A helical minibinder against peptide deformylase

A lone arginine stood among the glutamates at this site on peptide deformylase from Candidatus Bipolaricaulota, on a surface made mostly of loops and strands. The structures and effects described here came from computational prediction, not measurement, and real binding may differ.

Target sequence: MIKTYPDPILRRPTKRADPGSPETQGAIVALREAFDPETALGLAANQIGHPVRVAIVRLGEETKVLLNPEVVERSEELEVESEGCLSLPGVEAEVPRPKRVVVRAQDEEGKELRLEAEGLEARLLLHEIDHLDGILYIDHLSAAERREVLRKYREVRRSSAPASSSPGQGRSRSPL

Starting binder, 72 residues: GLNEFYNQAMMVLRYLRWRLRKARARIARAGGEERARLEAEARRLRERQERLAERRFRHHPEYYDLMIALIQ

Modelled complex:
Amino acid sequence: MIKTYPDPILRRPTKRADPGSPETQGAIVALREAFDPETALGLAANQIGHPVRVAIVRLGEETKVLLNPEVVERSEELEVESEGCLSLPGVEAEVPRPKRVVVRAQDEEGKELRLEAEGLEARLLLHEIDHLDGILYIDHLSAAERREVLRKYREVRRSSAPASSSPGQGRSRSPL
Amino acid sequence: GLNEFYNQAMMVLRYLRWRLRKARARIARAGGEERARLEAEARRLRERQERLAERRFRHHPEYYDLMIALIQ
């Protein structure tokens, strides 16, 4: 189950992934089960309750599992493009990010990877690495932009709530 | 709700359009085996884009203009 803002696991920096550990293998299995390439370009393990440094991304036609991804180069040139994430469903914002990056990581077997990416693929890698660092895309916004995105998010959550939990009703506390 | 459905598919469709535009630009400058490989990639990207757009917007005709923009 994908964790949504403001779940505290989204703010917890992830633990380094050991490719041979049960924790890492459990996270990889969970990512592959949760990741739907029709609705997402990437997913970080902490978004599904695994505080381990693993992400899954769709780059072109290839789905890659990345262990311990690290940005080792980034361009000074920035682009502004729209971002959203599965942990803030129903909202998006314009986010400035480097146009190009180089990322080092390991694959599922622990083999070194070097990924050079630009444009929306650079943005995707930075977005997922941010998740693994406990950073959400709203952290890159001005205070005013962040407030507006979160105002919209709260409205989306309210509209999606079950009828029995409607705000302002005279009913007692949540049955939980 | 509907905004969550829209947002989830939109990032993927925008990405596929971006990849397709890049592949087409490279095709214009390529020949031989590189061109053939890029043309095959472009066909697969277009097919994925069309399937996703149809699957996600078939039941939401209110987004027709957006669908047209995203698959061009």
């Amino acid at each position: 189950m994908i964790k949504t803002y403001p779940d505290p696991i989204l703010r917890r920096p992830t633990k380094r992934a050991d490719p041979g550990s049960p924790e890492t293998q459990g996270a990889i299995v969970a990512l592959r089960e949760a990741f739907d390439p029709e609705t997402a370009l990437g997913l970080a393990a902490n978004q599904i309750g695994h505080p381990v440094r693993v992400a899954i991304v769709r780059l072109g036609e290839e789905t890659k599992v990345l262990l311990n991804p690290e940005v080792v180069e980034r361009s000074e040139e920035l682009e502004v493009e729209s971002e959203g994430c599965l942990s803030l469903p129903g909202v998006e914002a314009e986010v400035p990010r480097p146009k190009r990056v180089v990322v080092r990581a390991q694959d599922e077997e622990g083999k070194e990877l070097r990924l050079e990416a630009e444009g929306l693929e650079a943005r995707l890698l930075l977005h997922e690495i941010d998740h693994l660092d406990g950073i959400l895309y709203i952290d890159h916004l001005s205070a005013a932009e962040r407030r507006e995105v979160l105002r919209k998010y709260r409205e989306v959550r309210r509209s999606s709530a079950p009828a029995s939990s409607s705000p302002g009703q005279g009913r007692s506390r949540s049955p939980l | 709700g509907l905004n969550e459905f829209y947002n989830q598919a939109m990032m993927v469709l925008r990405y596929l359009r971006w990849r397709l535009r890049k592949a087409r630009a490279r095709i214009a400058r390529a020949g031989g085996e590189e061109r053939a490989r890029l043309e095959a990639e472009a066909r697969r990207l277009r097919e994925r884009q069309e399937r996703l757009a149809e699957r996600r917007f078939r039941h939401h005709p209110e987004y027709y203009d957006l669908m047209i923009a995203l698959i061009q």

The binder laid its first helix across the site, while its second helix reached the target's Glu38 and Glu61. Each round edited the baseline, meaning the best design so far, and was judged against it.

The first round changed tryptophan 18 to arginine and arginine 48 to serine. Trp18 had rested on the target's Glu118, Gly119, Leu120 and Glu121, while Arg48 hydrogen-bonded to the backbone of Pro37 and Gly60, close to the target's Arg58. The variant was predicted to bind far worse and had no reliable placement. Losing the broad indole ring was a plausible cause, though the edits were not separated.

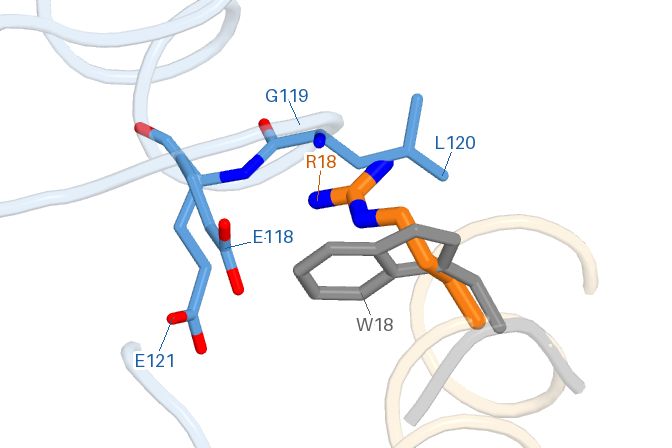
Tryptophan 18 to arginine, overlaid on the earlier pose, with the old side chain gray, the new one orange and the target's Glu118 to Glu121 blue. Dashes in these pictures mark polar contacts in a single prediction; the text goes by what most predictions agree on, which may be fewer bonds.

Round two changed arginine 19 to histidine, at a first-helix position that formed a salt bridge with the target's Glu121. The modelled interface deteriorated sharply, leaving the binder's position uncertain. Histidine, shorter and mostly uncharged, probably could not replace arginine's long, hydrogen-bonding side chain.

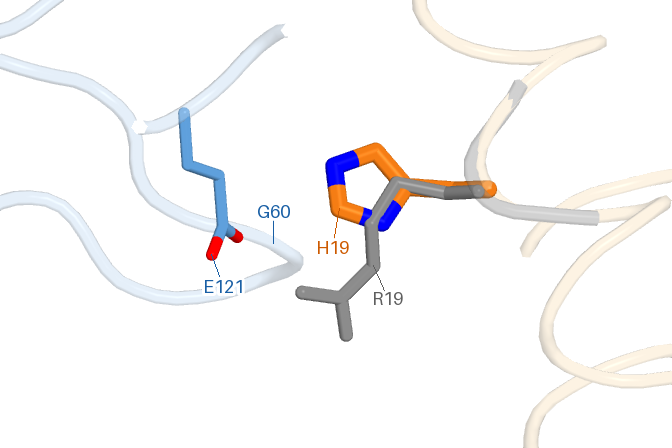
Arginine 19 to histidine, with the target's Gly60 and Glu121.

Next came arginine 14 to tyrosine, on the same helix, where the arginine paired with the target's Glu92. Predicted binding was much worse. The tyrosine found no consistent partner, and the binder's Met11 also lost Glu92, suggesting that the salt bridge had steadied this stretch of helix.

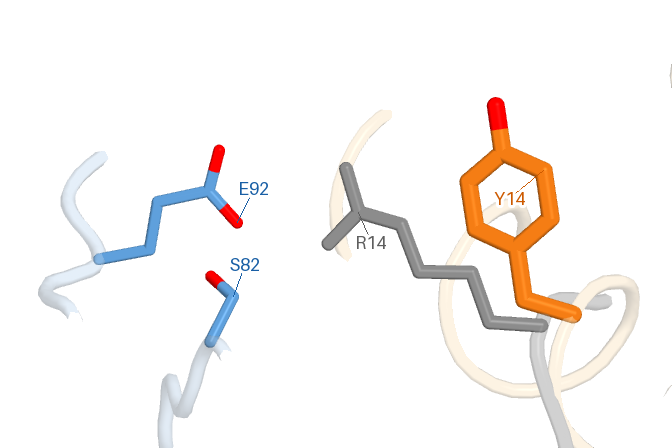
Arginine 14 to tyrosine, with the target's Ser82 and Glu92.

Round four combined glutamine 8 to arginine with arginine 55 to tyrosine. Gln8 had touched the target's Thr39 and Leu86, and Arg55, on the second helix, was bridged to Glu38. This design was predicted to bind far worse, and no dependable arrangement emerged. The lost charge pair may have mattered, but so may the added bulk at position 8.

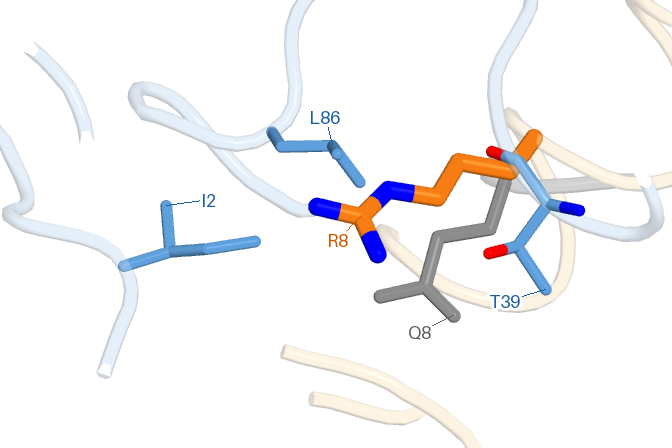
Glutamine 8 to arginine, overlaid on the earlier pose, with the target's Thr39 and Leu86.

Round five returned to the residue bridging the target's Glu121, changing arginine 19 to glutamine. The modelled interface deteriorated. The glutamine only grazed Gly60, and the binder also lost contacts from Met11 to Glu92, Arg44 to Glu61 and Arg56 to Glu38. Polarity without arginine's reach and charge was apparently insufficient.

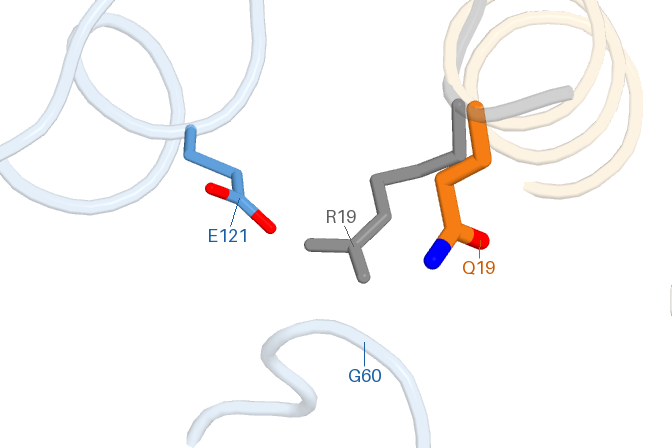
Arginine 19 to glutamine, with the target's Gly60 and Glu121.

In round six the edit was glutamate 4 to glycine, in the binder's N-terminal loop, where the glutamate lay against the target's Pro89 and Val156. Predicted binding was essentially unchanged, and the baseline stood. Glycine merely brushed Gly90, so the original contacts probably contributed little.

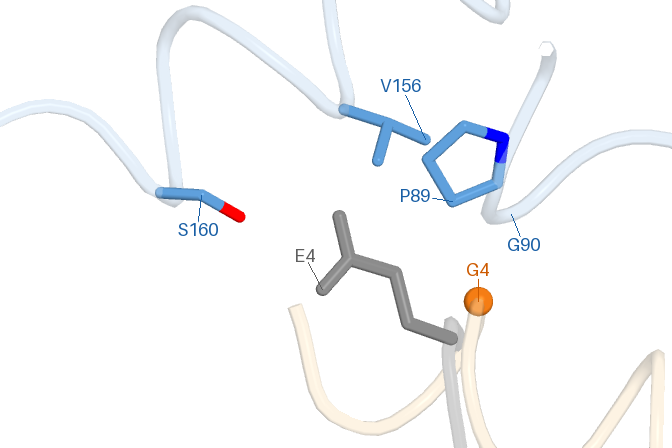
Glutamate 4 to glycine, with the target's Pro89, Gly90 and Val156.

Round seven paired lysine 22 to histidine with glutamate 41 to asparagine. The binder's Lys22 had a salt bridge to the target's Glu118, whereas its Glu41 hardly reached Glu61. The modelled interface deteriorated badly, and the binder could not be placed with confidence. The lysine had more to lose and seemed the likelier cause, although neither edit was tested alone.

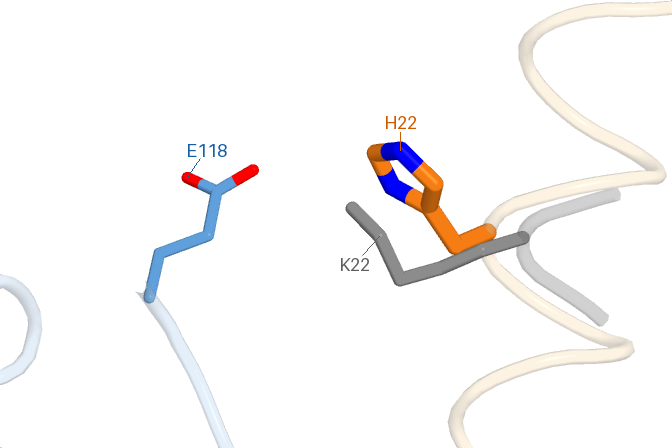
Lysine 22 to histidine, with the target's Glu118.

Round eight changed asparagine 7 to serine, just ahead of the first helix, where the asparagine touched the target's Gly90. The variant was predicted to bind about as well and was not carried forward. Serine made no lasting contact, which suggested that this one was dispensable.

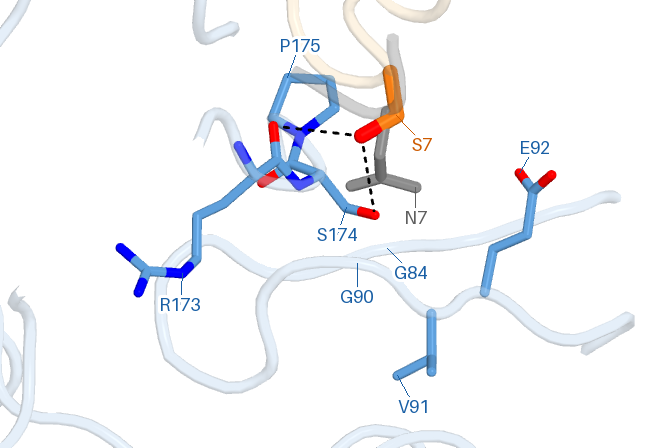
Asparagine 7 to serine, with the target's Gly90, Val91 and Glu92.

The edit in round nine was arginine 48 to glutamate. This second-helix arginine had donated hydrogen bonds to the backbone of the target's Pro37 and Gly60, near Arg58. The design was predicted to bind better and became the baseline. Glu48 formed a salt bridge with Arg58, and turning repulsion into attraction probably outweighed the lost hydrogen bonds.

Its neighbours on the binder adjusted too. Tyr15 gained contact with Arg58, while Arg19 gave up Glu121 for a hydrogen bond to the Gly60 backbone, itself coming close to Arg58. Met11 lost Glu83, and Arg44 lay less snugly on Glu61 but kept its salt bridge.

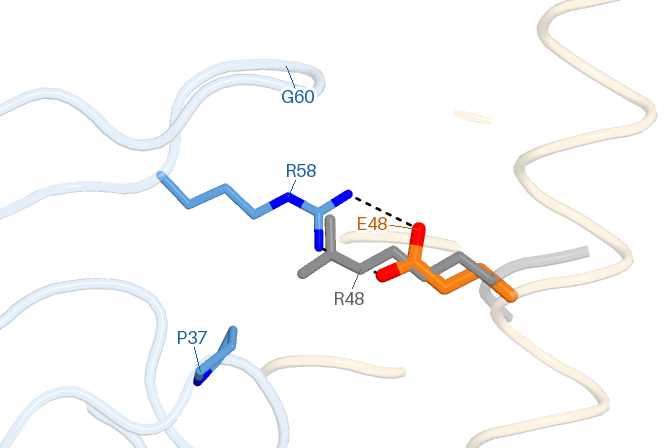
Arginine 48 to glutamate, with the target's Pro37, Arg58 and Gly60.

Round ten made two edits on the first helix, alanine 9 to arginine and valine 12 to tyrosine. Ala9 had scarcely met the target's Glu38, while Val12 nestled against the loop from Glu38 to Leu41. Predicted binding was far worse, with no trustworthy placement. A tyrosine ring may not have fitted against that loop, though the new arginine could also have interfered.

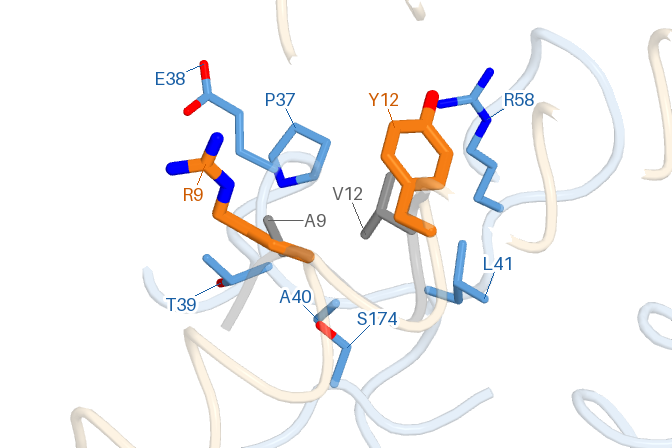
Valine 12 to tyrosine and alanine 9 to arginine, overlaid on the earlier pose, with the target's Pro37 to Leu41.

Round eleven changed asparagine 7 to aspartate, at a residue now only skimming the target's Gly90. The modelled interface deteriorated. The aspartate made just a glancing contact with Gly170 in the target's tail. An added negative charge may have been unwelcome near an acidic surface, but the contacts offered no clear explanation.

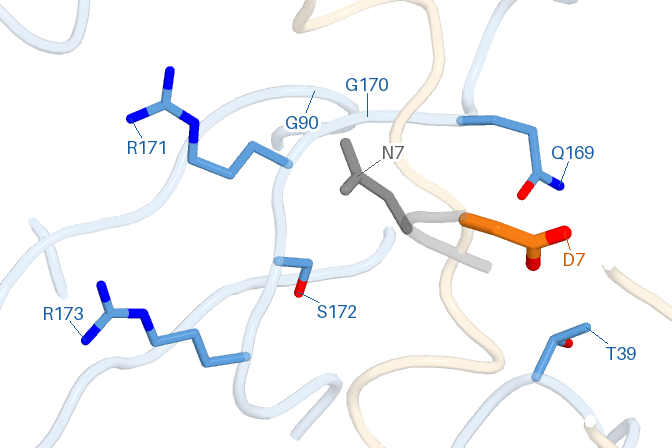
Asparagine 7 to aspartate, with the target's Gly90 and Gln169 to Arg173.

In round twelve, valine 12 to alanine came with arginine 55 to valine. The old residues had respectively covered the target's Glu38 to Leu41 loop and formed a salt bridge with Glu38. The variant was predicted to bind much worse, and its position was unresolved. Both helices presumably lost some hold on the same loop, in shares that could not be told apart.

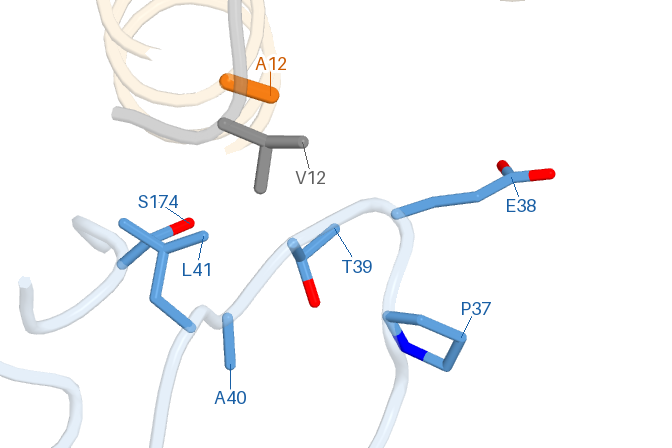
Valine 12 to alanine, overlaid on the earlier pose, with the target's Pro37 to Leu41.

Round thirteen joined arginine 19 to threonine with arginine 44 to methionine. Arg19 had lain against the target's Gly60, hydrogen-bonding to its backbone, and Arg44 was paired with Glu61. The modelled interface deteriorated severely, and no convincing complex formed. Threonine was probably too short and methionine carried no charge, so either could have loosened the grip on this loop.

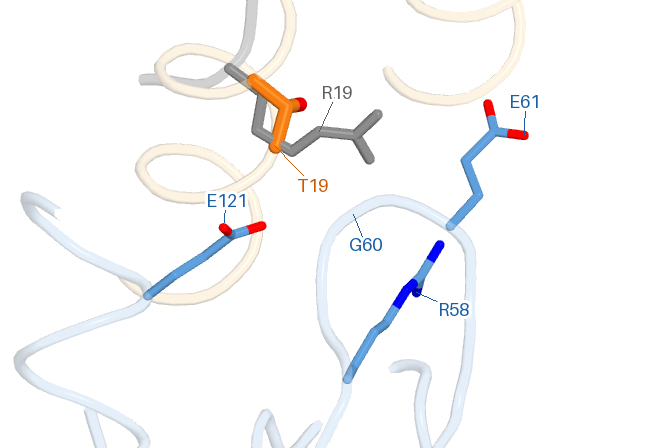
Arginine 19 to threonine, with the target's Arg58, Gly60, Glu61 and Glu121.

Round fourteen changed glutamine 8 to proline and methionine 11 to phenylalanine. Near the start of the first helix, Gln8 had touched the target's Thr39, and Met11 its Glu92. The modelled interface improved, and both edits passed into the baseline. The binder shifted, with Pro8 retaining Thr39, Phe11 spreading over Glu83, Gly84 and Glu92, and the binder's Tyr6 reaching Gly90. A flat ring can cover the exposed backbone at a glycine, and proline is well tolerated in a helix's first turn. Either or both may have helped.

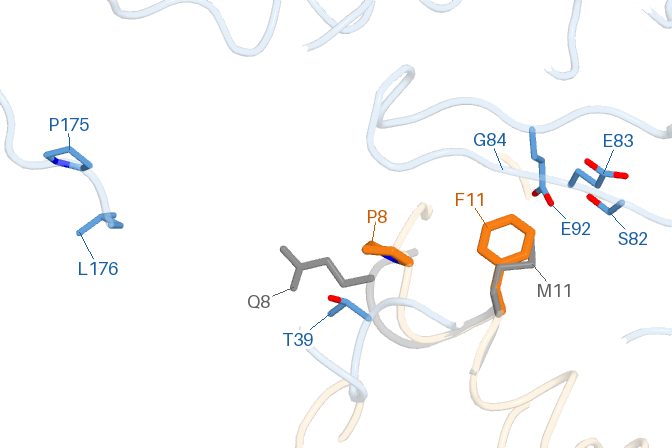
Methionine 11 to phenylalanine and glutamine 8 to proline, with the target's Thr39, Glu83, Gly84 and Glu92.

Round fifteen tried valine 12 to isoleucine, where the valine sat against the target's Thr39, Ala40 and Leu41. Predicted binding became far worse. Isoleucine kept those neighbours and added Glu38, but the binder moved. One extra methylene was perhaps enough to push the helix out of a close fit.

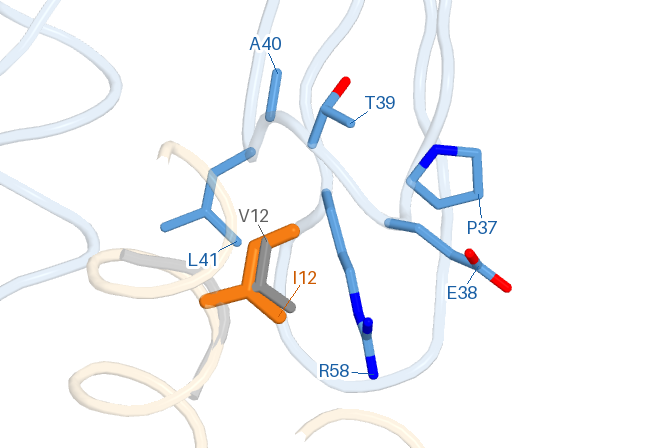
Valine 12 to isoleucine, with the target's Pro37 to Leu41.

In round sixteen, arginine 55 to phenylalanine replaced one of the second-helix partners of the target's Glu38. The modelled interface deteriorated greatly. The ring had no persistent contact, the binder shifted, and its Arg56 and Pro8 lost Glu38 and Thr39 respectively. This lone edit suggested that the charge at position 55 anchored the binder to that loop, consistent with the earlier pairs that placed tyrosine or valine there.

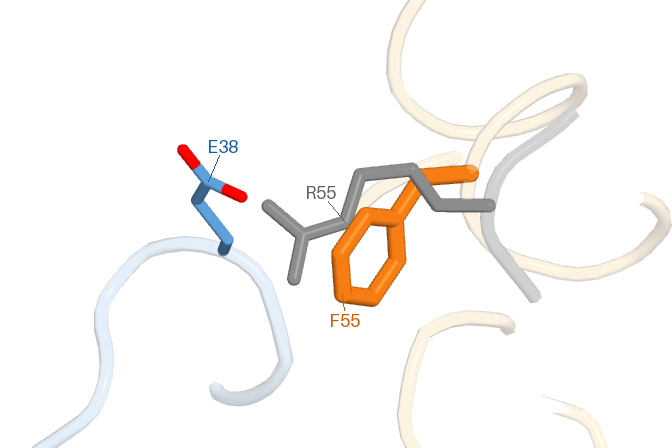
Arginine 55 to phenylalanine, with the target's Glu38.

Round seventeen changed arginine 19 to phenylalanine, where the arginine hydrogen-bonded to the target's Gly60 backbone, close to Arg58. The variant was predicted to bind far worse and lacked a reliable placement. Any relief from charge repulsion apparently did not repay the loss of a long hydrogen-bond donor, something none of the replacements at this position fully supplied.

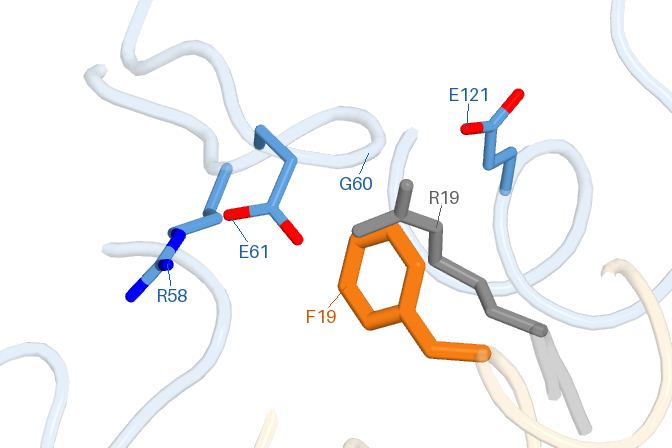
Arginine 19 to phenylalanine, with the target's Arg58, Gly60, Glu61 and Glu121.

The best design overall was the baseline from round fourteen, carrying arginine 48 to glutamate, glutamine 8 to proline and methionine 11 to phenylalanine. It was predicted to bind far better than the starting design, with a confidently modelled interface.

Final binder: GLNEFYNPAMFVLRYLRWRLRKARARIARAGGEERARLEAEARRLREEQERLAERRFRHHPEYYDLMIALIQ

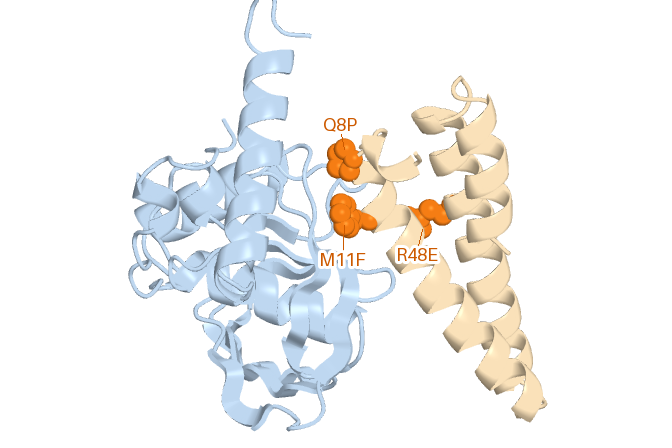
The final complex, with the target pale blue, the binder pale orange and the side chains that differ from the start as orange spheres.

The predictions favored a closely fitted first helix, flanked by charges matched to the target. At its centre were a valine at binder position 12 against Thr39 to Leu41, a tryptophan at 18 over Glu118 to Glu121, and Tyr15, never edited, which hydrogen-bonded to Glu121 and the Gly60 backbone. Phenylalanine at 11 with proline at 8 was favored as a pair.

Around that core, the predictions favored arginine at 14 for the target's Glu92, at 19 for the Gly60 backbone and at 55 for Glu38, each supported by single edits. Lys22, Arg44 and Arg56 added salt bridges to Glu118, Glu61 and Glu38, on less direct evidence. Position 48 was the exception, preferring glutamate opposite the target's Arg58. The changes to avoid were neutralizing the anchoring arginines, enlarging Val12 even slightly, and placing aspartate at 7, although the N-terminal loop otherwise tolerated the smaller side chains tried.